The target is a bacterial ArsC family transcriptional regulator: MKLYQYPKCSTCRNAVKFLRAHTVEFQSIDITLQPPTVDELRTMLAAYGGEIGRLFNRSGVRYRELKLKDSLPTMSEAEALALLASDGKLIKRPFLVGTTGPSLVGFKADEWQAVV

The starting binder is a nanobody, numbered sequentially rather than by an antibody scheme: QVQLVESGGGMVQPGGSLRLSCAASGFTGTVLFMSWVRRAPGKGPEWVSYIFASGGLTIYADSVKGRFTISRDNAKNTLYLQMNSLKPEDTALYYCARNVESEGEIRRYWGQGTQVTVSS

Backbone model:
């Protein structure tokens, strides 16, 4: 199981603490250095019903800097996926790629019970 | 054989201008977007600008807004970056990148880079 996370993000630290408290094996990856692949992003998008906006870090500085609130609706799904894969600061985190359990983005302890 | 070749880099004084070019050849599939990325000495890659195939949407990093202009010439299959009012902090190796979709696969290709040096 892979966890794409950012060390300076408190939500990510909470997710790491949760997984370790439940003795879950995972690979931790800095999302800003190595973002999820396009295939991993597609899988997550499908898990969220095709709502591409759910994958974006909408409260992030990079999202606001690029004015994505206004421009994202004009992008195709392929364009948005390629953009996410090219700029890890745009991706909502923590980003958990499930193996036997669900893939999840954003930490919520009740939802994350499904991976433990 | 796909290829991206950057050119137009060089040395300029602060306040100067440069125009970078990126010539593409051998590509198939649909272009999703193209971009300029720079790597300053001792730093990781920084996305500078995007130009999207649909609608001609252009996006810039805050650090270059109002100074840099991304454009493309479809007939020449060439991407451009007009850089005005250059600053020492713009010193970097500038790469073009091309994101394409073919048969459901999305791939990103890079050029070799062209050096831009801004110093007095």
């Amino acid at each position: 199981m892979k966890l794409y996370q950012y060390p300076k993000c408190s939500t990510c630290r909470n997710a790491v603490k949760f997984l370790r408290a439940h003795t879950v094996e995972f690979q931790s990856i800095d999302i800003t250095l190595q973002p999820p692949t396009v295939d991993e992003l597609r899988t997550m998008l499908a898990a969220y019903g095709g709502e591409i906006g759910r994958l974006f870090n909408r409260s992030g500085v990079r999202y606001r800097e690029l004015k994505l609130k206004d421009s994202l609706p004009t992008m195709s799904e392929a364009e948005a996926l390629a953009l996410l894969a090219s700029d890890g600061k745009l991706i909502k985190r923590p980003f958990l790629v499930g193996t036997t359990g669900p893939s999840l983005v954003g930490f919520k302890a009740d939802e994350w019970q499904a991976v433990v | 054989q796909v290829q991206l070749v950057e050119s137009g880099g060089g040395m300029v004084q602060p306040g100067g201008s440069l125009r970078l070019s990126c010539a593409a050849s051998g590509f198939t599939g649909t272009v999703l977007f193209m971009s300029w990325v720079r790597r300053a000495p001792g730093k990781g890659p920084e996305w500078v600008s995007y130009i999207f195939a649909s609608g001609g949407l252009t996006i810039y990093a805050d650090s270059v807004k109002g100074r840099f202009t991304i454009s493309r010439d479809n007939a020449k299959n060439t991407l451009y970056l007009q850089m005005n009012s250059l600053k020492p902090e713009d010193t970097a190796l500038y790469y073009c990148a091309r994101n394409v979709e073919s048969e459901g696969e999305i791939r990103r290709y890079w050029g070799q880079g062209t050096q831009v040096t801004v110093s007095s």

The site is mostly helical. Target residues A78, A82 and L83 form a nonpolar patch, extended by V38, L66 and M75 and bordered by the polar R42, E79 and S86. All structures and outcomes here are model predictions, and none has been checked by experiment.

The binder's Y50, in CDR2, rests against target L83. What does Y50L do?

Predicted affinity falls sharply from that of the starting design, and no reliable bound pose emerges. Leucine is nonpolar but shorter and has neither ring nor hydroxyl, so greasiness alone seems insufficient here.

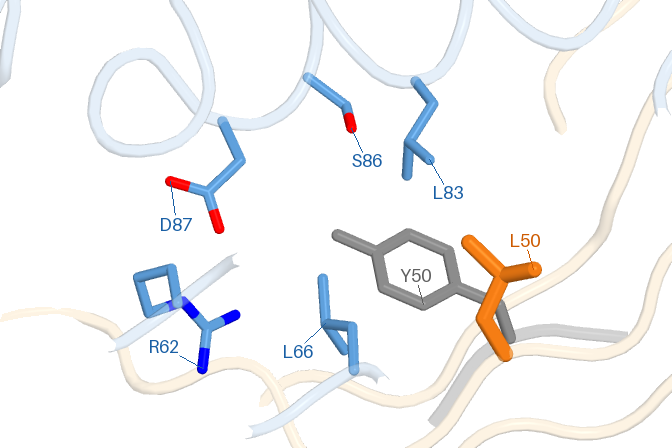
Y50L is shown near target L66, L83 and S86, with the old side chain gray, the new one orange and target residues blue. In every panel, a dashed line is a polar contact in that particular model; the text goes by what most predictions agree on, which may be fewer bonds.

In CDR1, F33 touches target A82 and L83. How does F33M fare?

It is predicted to weaken binding, and the binder's placement becomes uncertain. Flexible, unbranched methionine may fill this space less firmly.

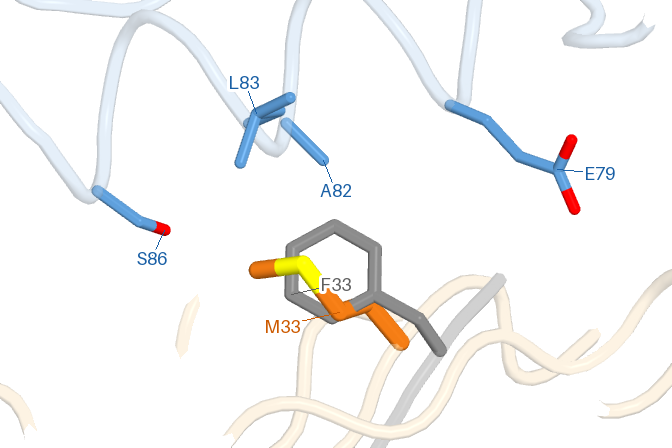
F33M is shown beside target A82 and L83.

What if Y50L, at the contact with target L83, is paired with G104Y in CDR3, where the glycine backbone hydrogen-bonds to target R42?

The pair is predicted to impair binding severely, leaving no dependable pose. Y50L was already very costly alone, so all we learn of G104Y is that it offers no rescue.

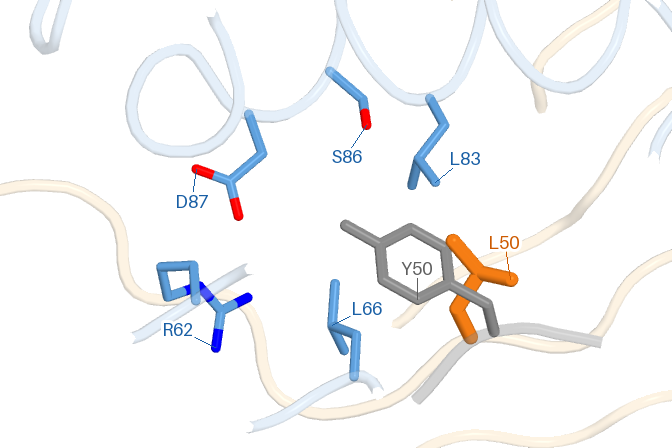
Y50L is shown among target R62, L66, L83 and S86.

The binder's F33 lies on target A82 and L83, while its A53 only grazes target E79. What follows from F33L with A53R?

Predicted affinity decreases greatly, and the starting design remains the best design so far. With no trustworthy pose, contacts cannot explain the loss, and neither swap can be singled out.

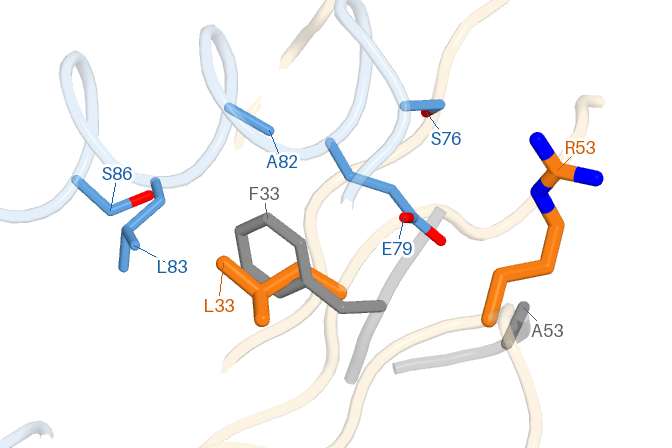
F33L and A53R are shown near target E79, A82 and L83.

Y50F removes just the hydroxyl from the ring that meets target L83. Does that matter?

Yes: predicted affinity falls steeply, and the complex cannot be modelled with confidence. The hydroxyl appears important, perhaps through a polar neighbor such as target S86, although the starting contacts show no such bond.

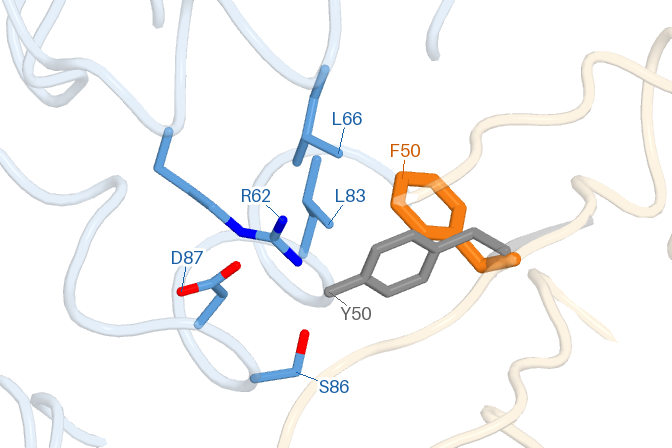
Y50F is laid onto the earlier design's pose near target L83 and S86.

L32, in CDR1, sits against target A78 and E79. What is the effect of L32F?

This swap is predicted to weaken binding greatly. No convincing pose results; a rigid aromatic ring may be too bulky so close to the target helix.

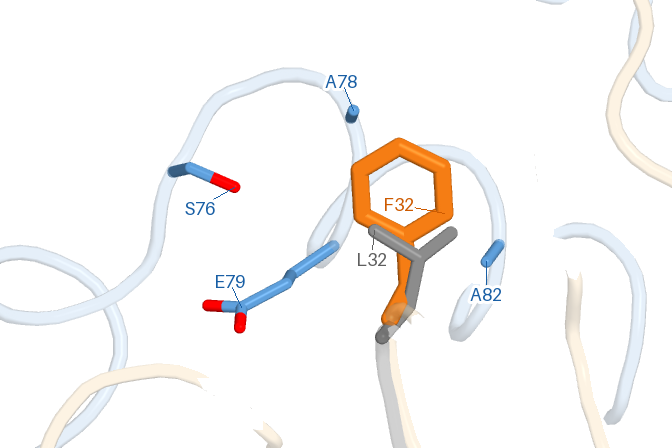
L32F is shown next to target A78 and E79.

In CDR3, I106 contacts target V38, A78 and A82. What happens when I106L moves the side chain's branch point?

Predicted affinity rises, and this becomes the best design so far. L106 keeps target V38 and A82 and trades A78 for L81, while the binder's Y50 gains contact with target L66. Leucine's shape probably suits this nonpolar patch better in the present setting.

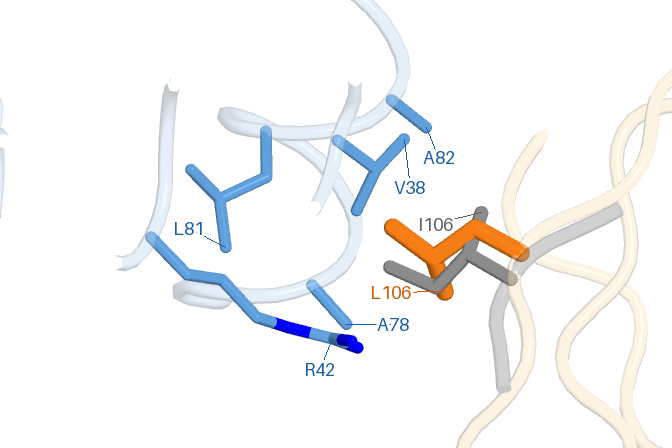
I106L is shown among target V38, A78, L81 and A82.

Now F33 meets target A82 and L83, N99 in CDR3 brushes target A82, and L106 meets target V38, L81 and A82. What do F33L, N99F and the reversal L106I do together?

They are predicted to improve binding, and all three are carried forward. L33 keeps the old ring's partners, F99 lies on target A82 and S86, and I106 touches target V38, R42 and A78. The binder's framework residue W47 exchanges its packing against target R62 for a backbone hydrogen bond, and settles against target S86, bonding to its backbone. Both W47 and Y50 lose target L66.

F99 may cover helix surface that asparagine hardly reached, which could also explain why F33L is acceptable here, but no swap is isolated.

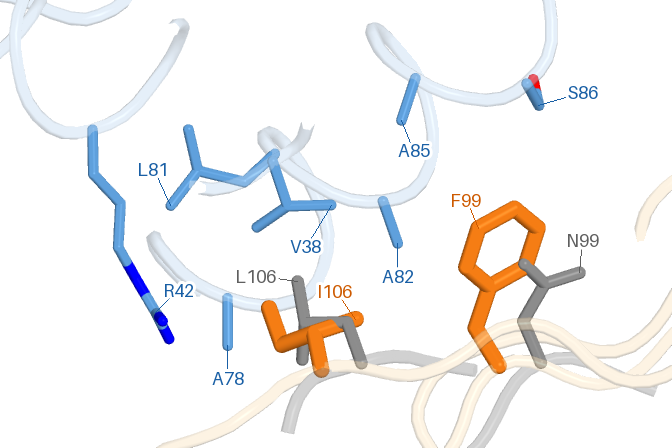
L106I and N99F are shown with target V38, R42, A78, A82 and S86.

The binder's L32 touches target A78 and E79, and its I59 touches target L66. Y50 rests on target L83 and now hydrogen-bonds to target S86. How do L32R, Y50E and I59D fare?

Predicted affinity falls far below that of the best design so far, with no credible pose. A likely cause is that carboxylates beside target leucines shed water without gaining a charged partner, though the arginine may contribute too.

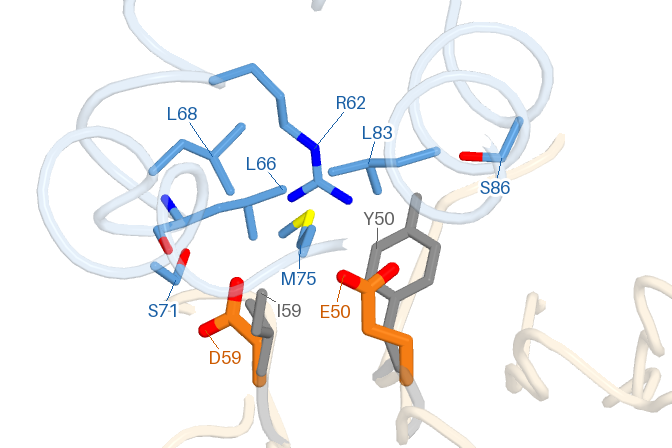
Y50E and I59D are laid onto the earlier design's pose near target L66, L83 and S86.

L33 contacts target A82 and L83, L57 in CDR2 contacts target S71, and R108 in CDR3 hydrogen-bonds to the backbone of target A85. What comes of L33H, L57I and R108K?

The design is predicted to impair binding severely, and its pose is unresolved. Polar histidine on the nonpolar patch is a plausible culprit, but the other swaps cannot be cleared.

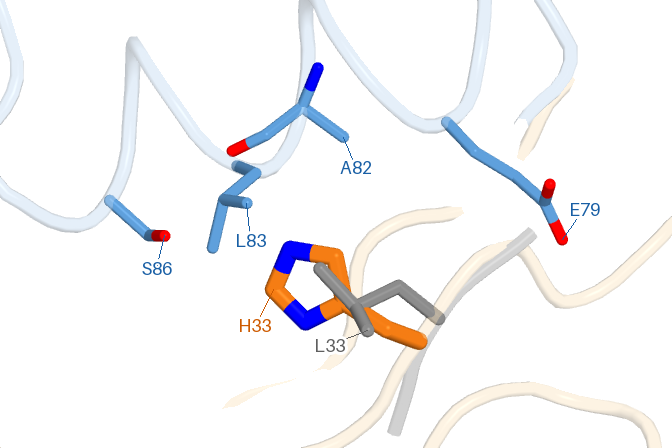
L33H is shown facing target A82 and L83.

In CDR3, F99 covers target A82 and S86, the G104 backbone bonds to target R42, and E105 skims that same arginine. What about F99H, G104A and E105Y?

Predicted affinity decreases sharply, and the binder finds no well-defined position. Histidine may cover the helix less favorably, alanine may restrict a backbone shape that glycine allows, and tyrosine removes a negative charge near target R42. These effects cannot be separated.

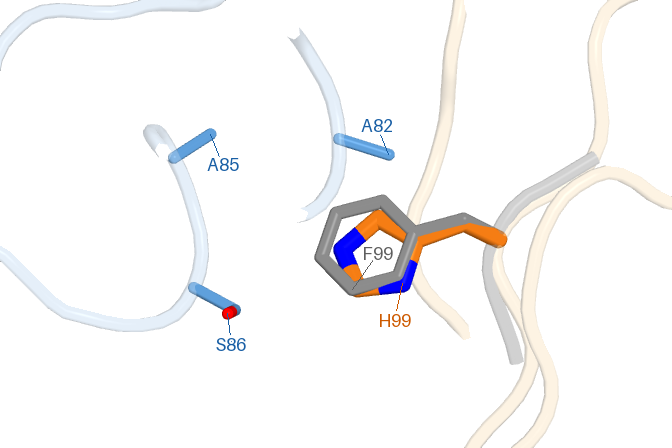
F99H is shown beside target A82, A85 and S86.

Y50 engages target L83 and S86, L57 touches target S71, and I106 lies against target V38, R42 and A78. What results from Y50W, L57W and I106D?

Together they are predicted to weaken binding greatly. W50 keeps the tyrosine's contacts, including the hydrogen bond, and adds target L66, while W57 adds target M75. D106 touches target T37 and V38, and the binder's G104 loses its bond to target R42. A charge against valine may cost more than the tryptophans return; added contacts do not guarantee a better design.

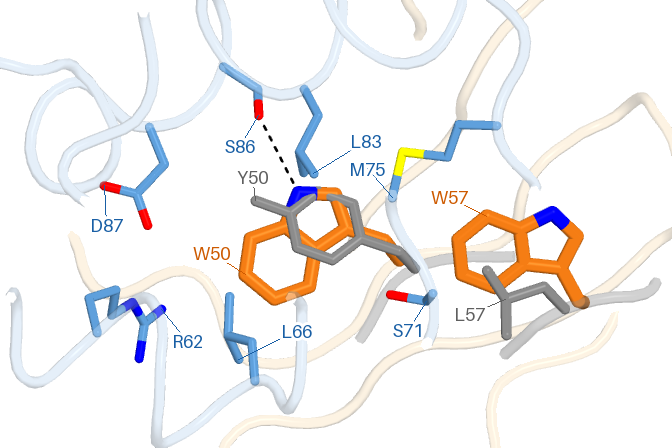
Y50W and L57W are shown with target L66, S71, M75, L83 and S86.

S54, in CDR2, hydrogen-bonds to target E79 through backbone and side chain. L33 sits on target A82 and L83, and I106 on target V38, R42 and A78. What do L33H, S54G and I106D do?

Predicted affinity falls a long way, with no pose firm enough to read. The design removes the serine hydroxyl and makes nonpolar contact positions polar, any of which could be responsible.

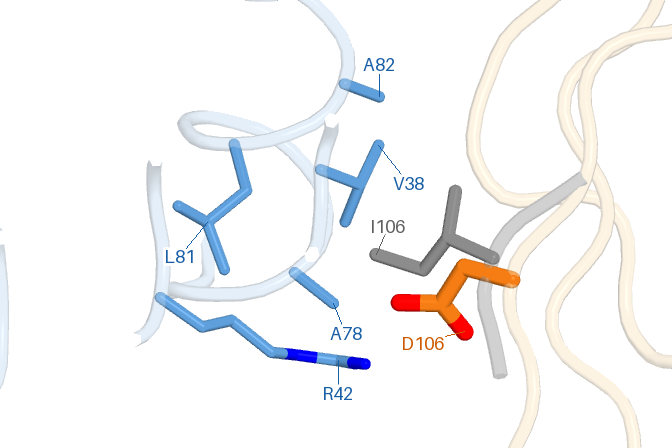
I106D is laid onto the earlier design's pose near target V38, R42 and A78.

In CDR2, A53 hardly reaches target E79, and I59 leans on target L66. How does A53R with I59L compare with the best design so far?

The pair is predicted to strengthen binding, and both swaps are kept. R53 makes a backbone hydrogen bond to target E79, and L59 stays on target L66. A positive charge may suit the nearby glutamate, although no salt bridge appears, or leucine may simply fit better. A53R also belonged to an earlier losing pair, so a combination's result is no verdict on each member.

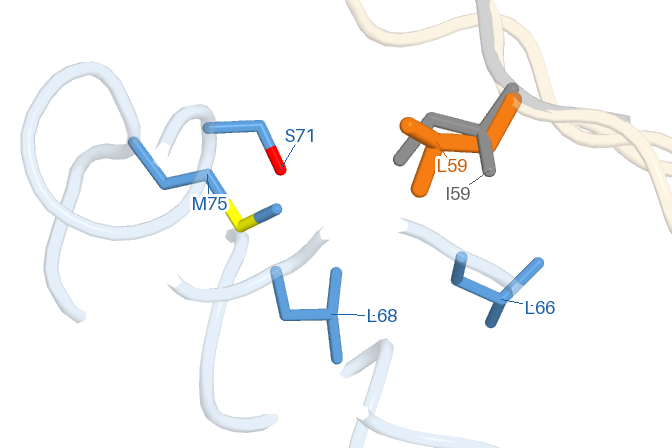
I59L is shown near target L66, L68, S71 and M75.

Y50 now packs against target L83 and S86 and hydrogen-bonds to the serine, while I106 still meets target V38, R42 and A78. What happens with Y50F and I106L?

Predicted affinity decreases. F50 retains the packing but lacks the hydrogen bond, L106 exchanges target R42 for A82, and a salt bridge between the binder's E101 and target R42 disappears. Since Y50F alone hurt earlier and I106L alone helped, the missing hydroxyl is the likelier cause, though leucine may behave differently in this background.

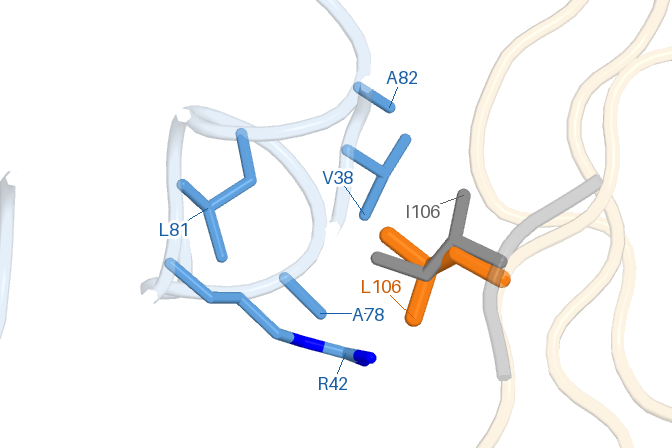
I106L is shown with target V38, R42, A78 and A82.

L32 rests on target A78 and E79, S54 bonds to target E79, and R108 now only brushes target A85 and S86. What is the effect of L32S, S54K and R108N?

These swaps are predicted to impair binding heavily. S32 keeps the same neighbors, but K54 scarcely meets target E79 and N108 has no lasting contact. The binder also loses W47's bond to target R62, along with the contacts of E101 and I106 with target R42. Lysine's complementary charge apparently cannot replace serine's well-placed hydrogen bonding, though the other swaps may share the blame.

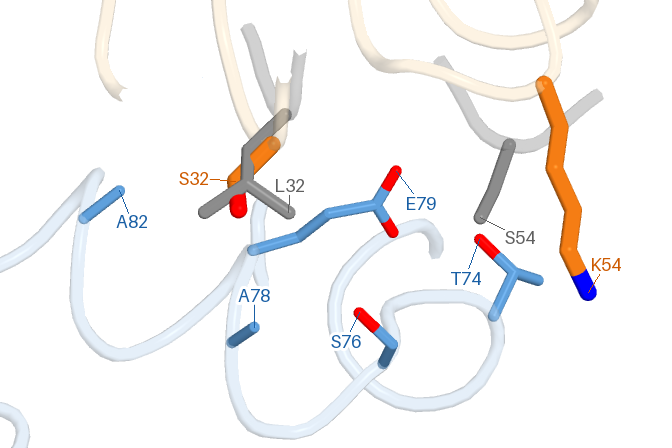
L32S and S54K are shown near target S76, A78 and E79.

L32 contacts target A78 and E79, the R53 backbone bonds to target E79, and F99 spans target A82, A85 and S86. What do L32W, R53E and F99R yield?

Predicted affinity falls steeply, and no reliable complex is modelled. Bulk at position 32 echoes L32F, E53 may repel target E79, and R99 would bring charge onto the target's alanines. Each explanation is plausible, but none is isolated.

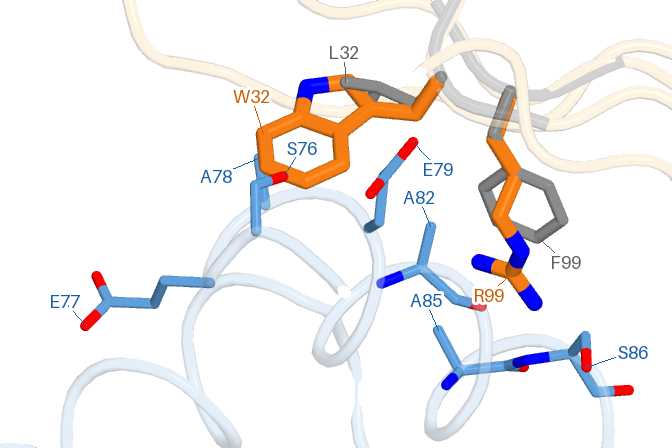
F99R and L32W are laid onto the earlier design's pose near target A78, E79, A82 and A85.

Y50 lies on target L83 and S86, bonding to the latter, and F99 covers target A82, A85 and S86. How does Y50L with F99W fare?

It is predicted to weaken binding. W99 keeps the same partners and the binder's I106 gains target L81, but L50 hardly reaches the tyrosine's old neighbors. W47 loses its bond to target R62 and its packing against target S86, and R53 loses its bond to target E79. Shortening residue 50 is the probable cause, given its effect alone.

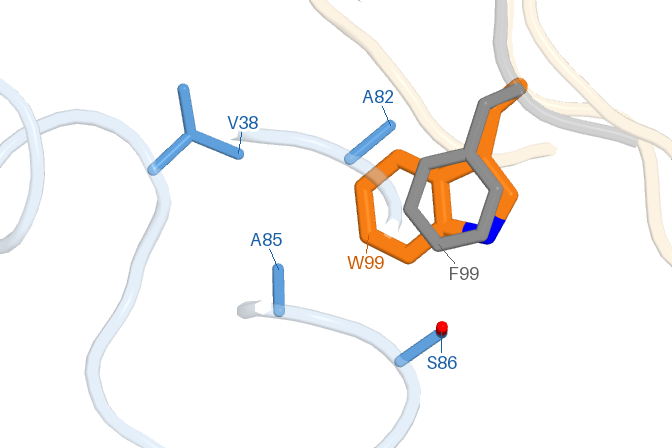
F99W is shown beside target A82, A85 and S86.

The best design overall carries F33L, A53R, I59L and N99F, with a confidently modelled interface and a large predicted improvement in binding over the start: QVQLVESGGGMVQPGGSLRLSCAASGFTGTVLLMSWVRRAPGKGPEWVSYIFRSGGLTLYADSVKGRFTISRDNAKNTLYLQMNSLKPEDTALYYCARFVESEGEIRRYWGQGTQVTVSS

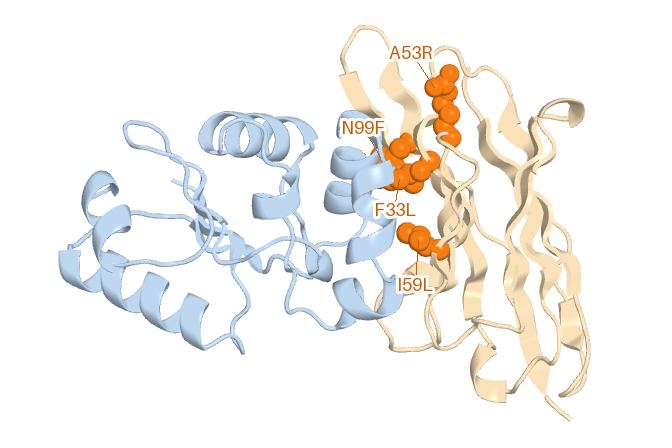
The whole final complex is shown with the target pale blue, the binder pale orange and the side chains that differ from the start as orange spheres.

Against this target, the predictions favor close nonpolar coverage of the helix bearing A78, A82 and L83. On the binder, that means leucine at 32, leucine at 33 when accompanied by phenylalanine at 99, and isoleucine or leucine at 106, reaching target V38. The binder's F52, L57 and L59 extend this coverage toward target M75 and L66. Tyrosine at 50 is the best-supported preference, apparently for both its ring on target L83 and its hydroxyl at target S86.

Around this core, the predictions favor keeping the polar contacts: R53 and S54 with target E79, E101 and the G104 backbone with target R42, and W47 with target R62 and S86. They disfavor aromatic bulk at 32, methionine at 33, and shortening residue 50 or removing its hydroxyl. Polar or charged side chains at 33, 59, 99 and 106, and loss of serine at 54, also look best avoided, though that evidence comes only from combined swaps.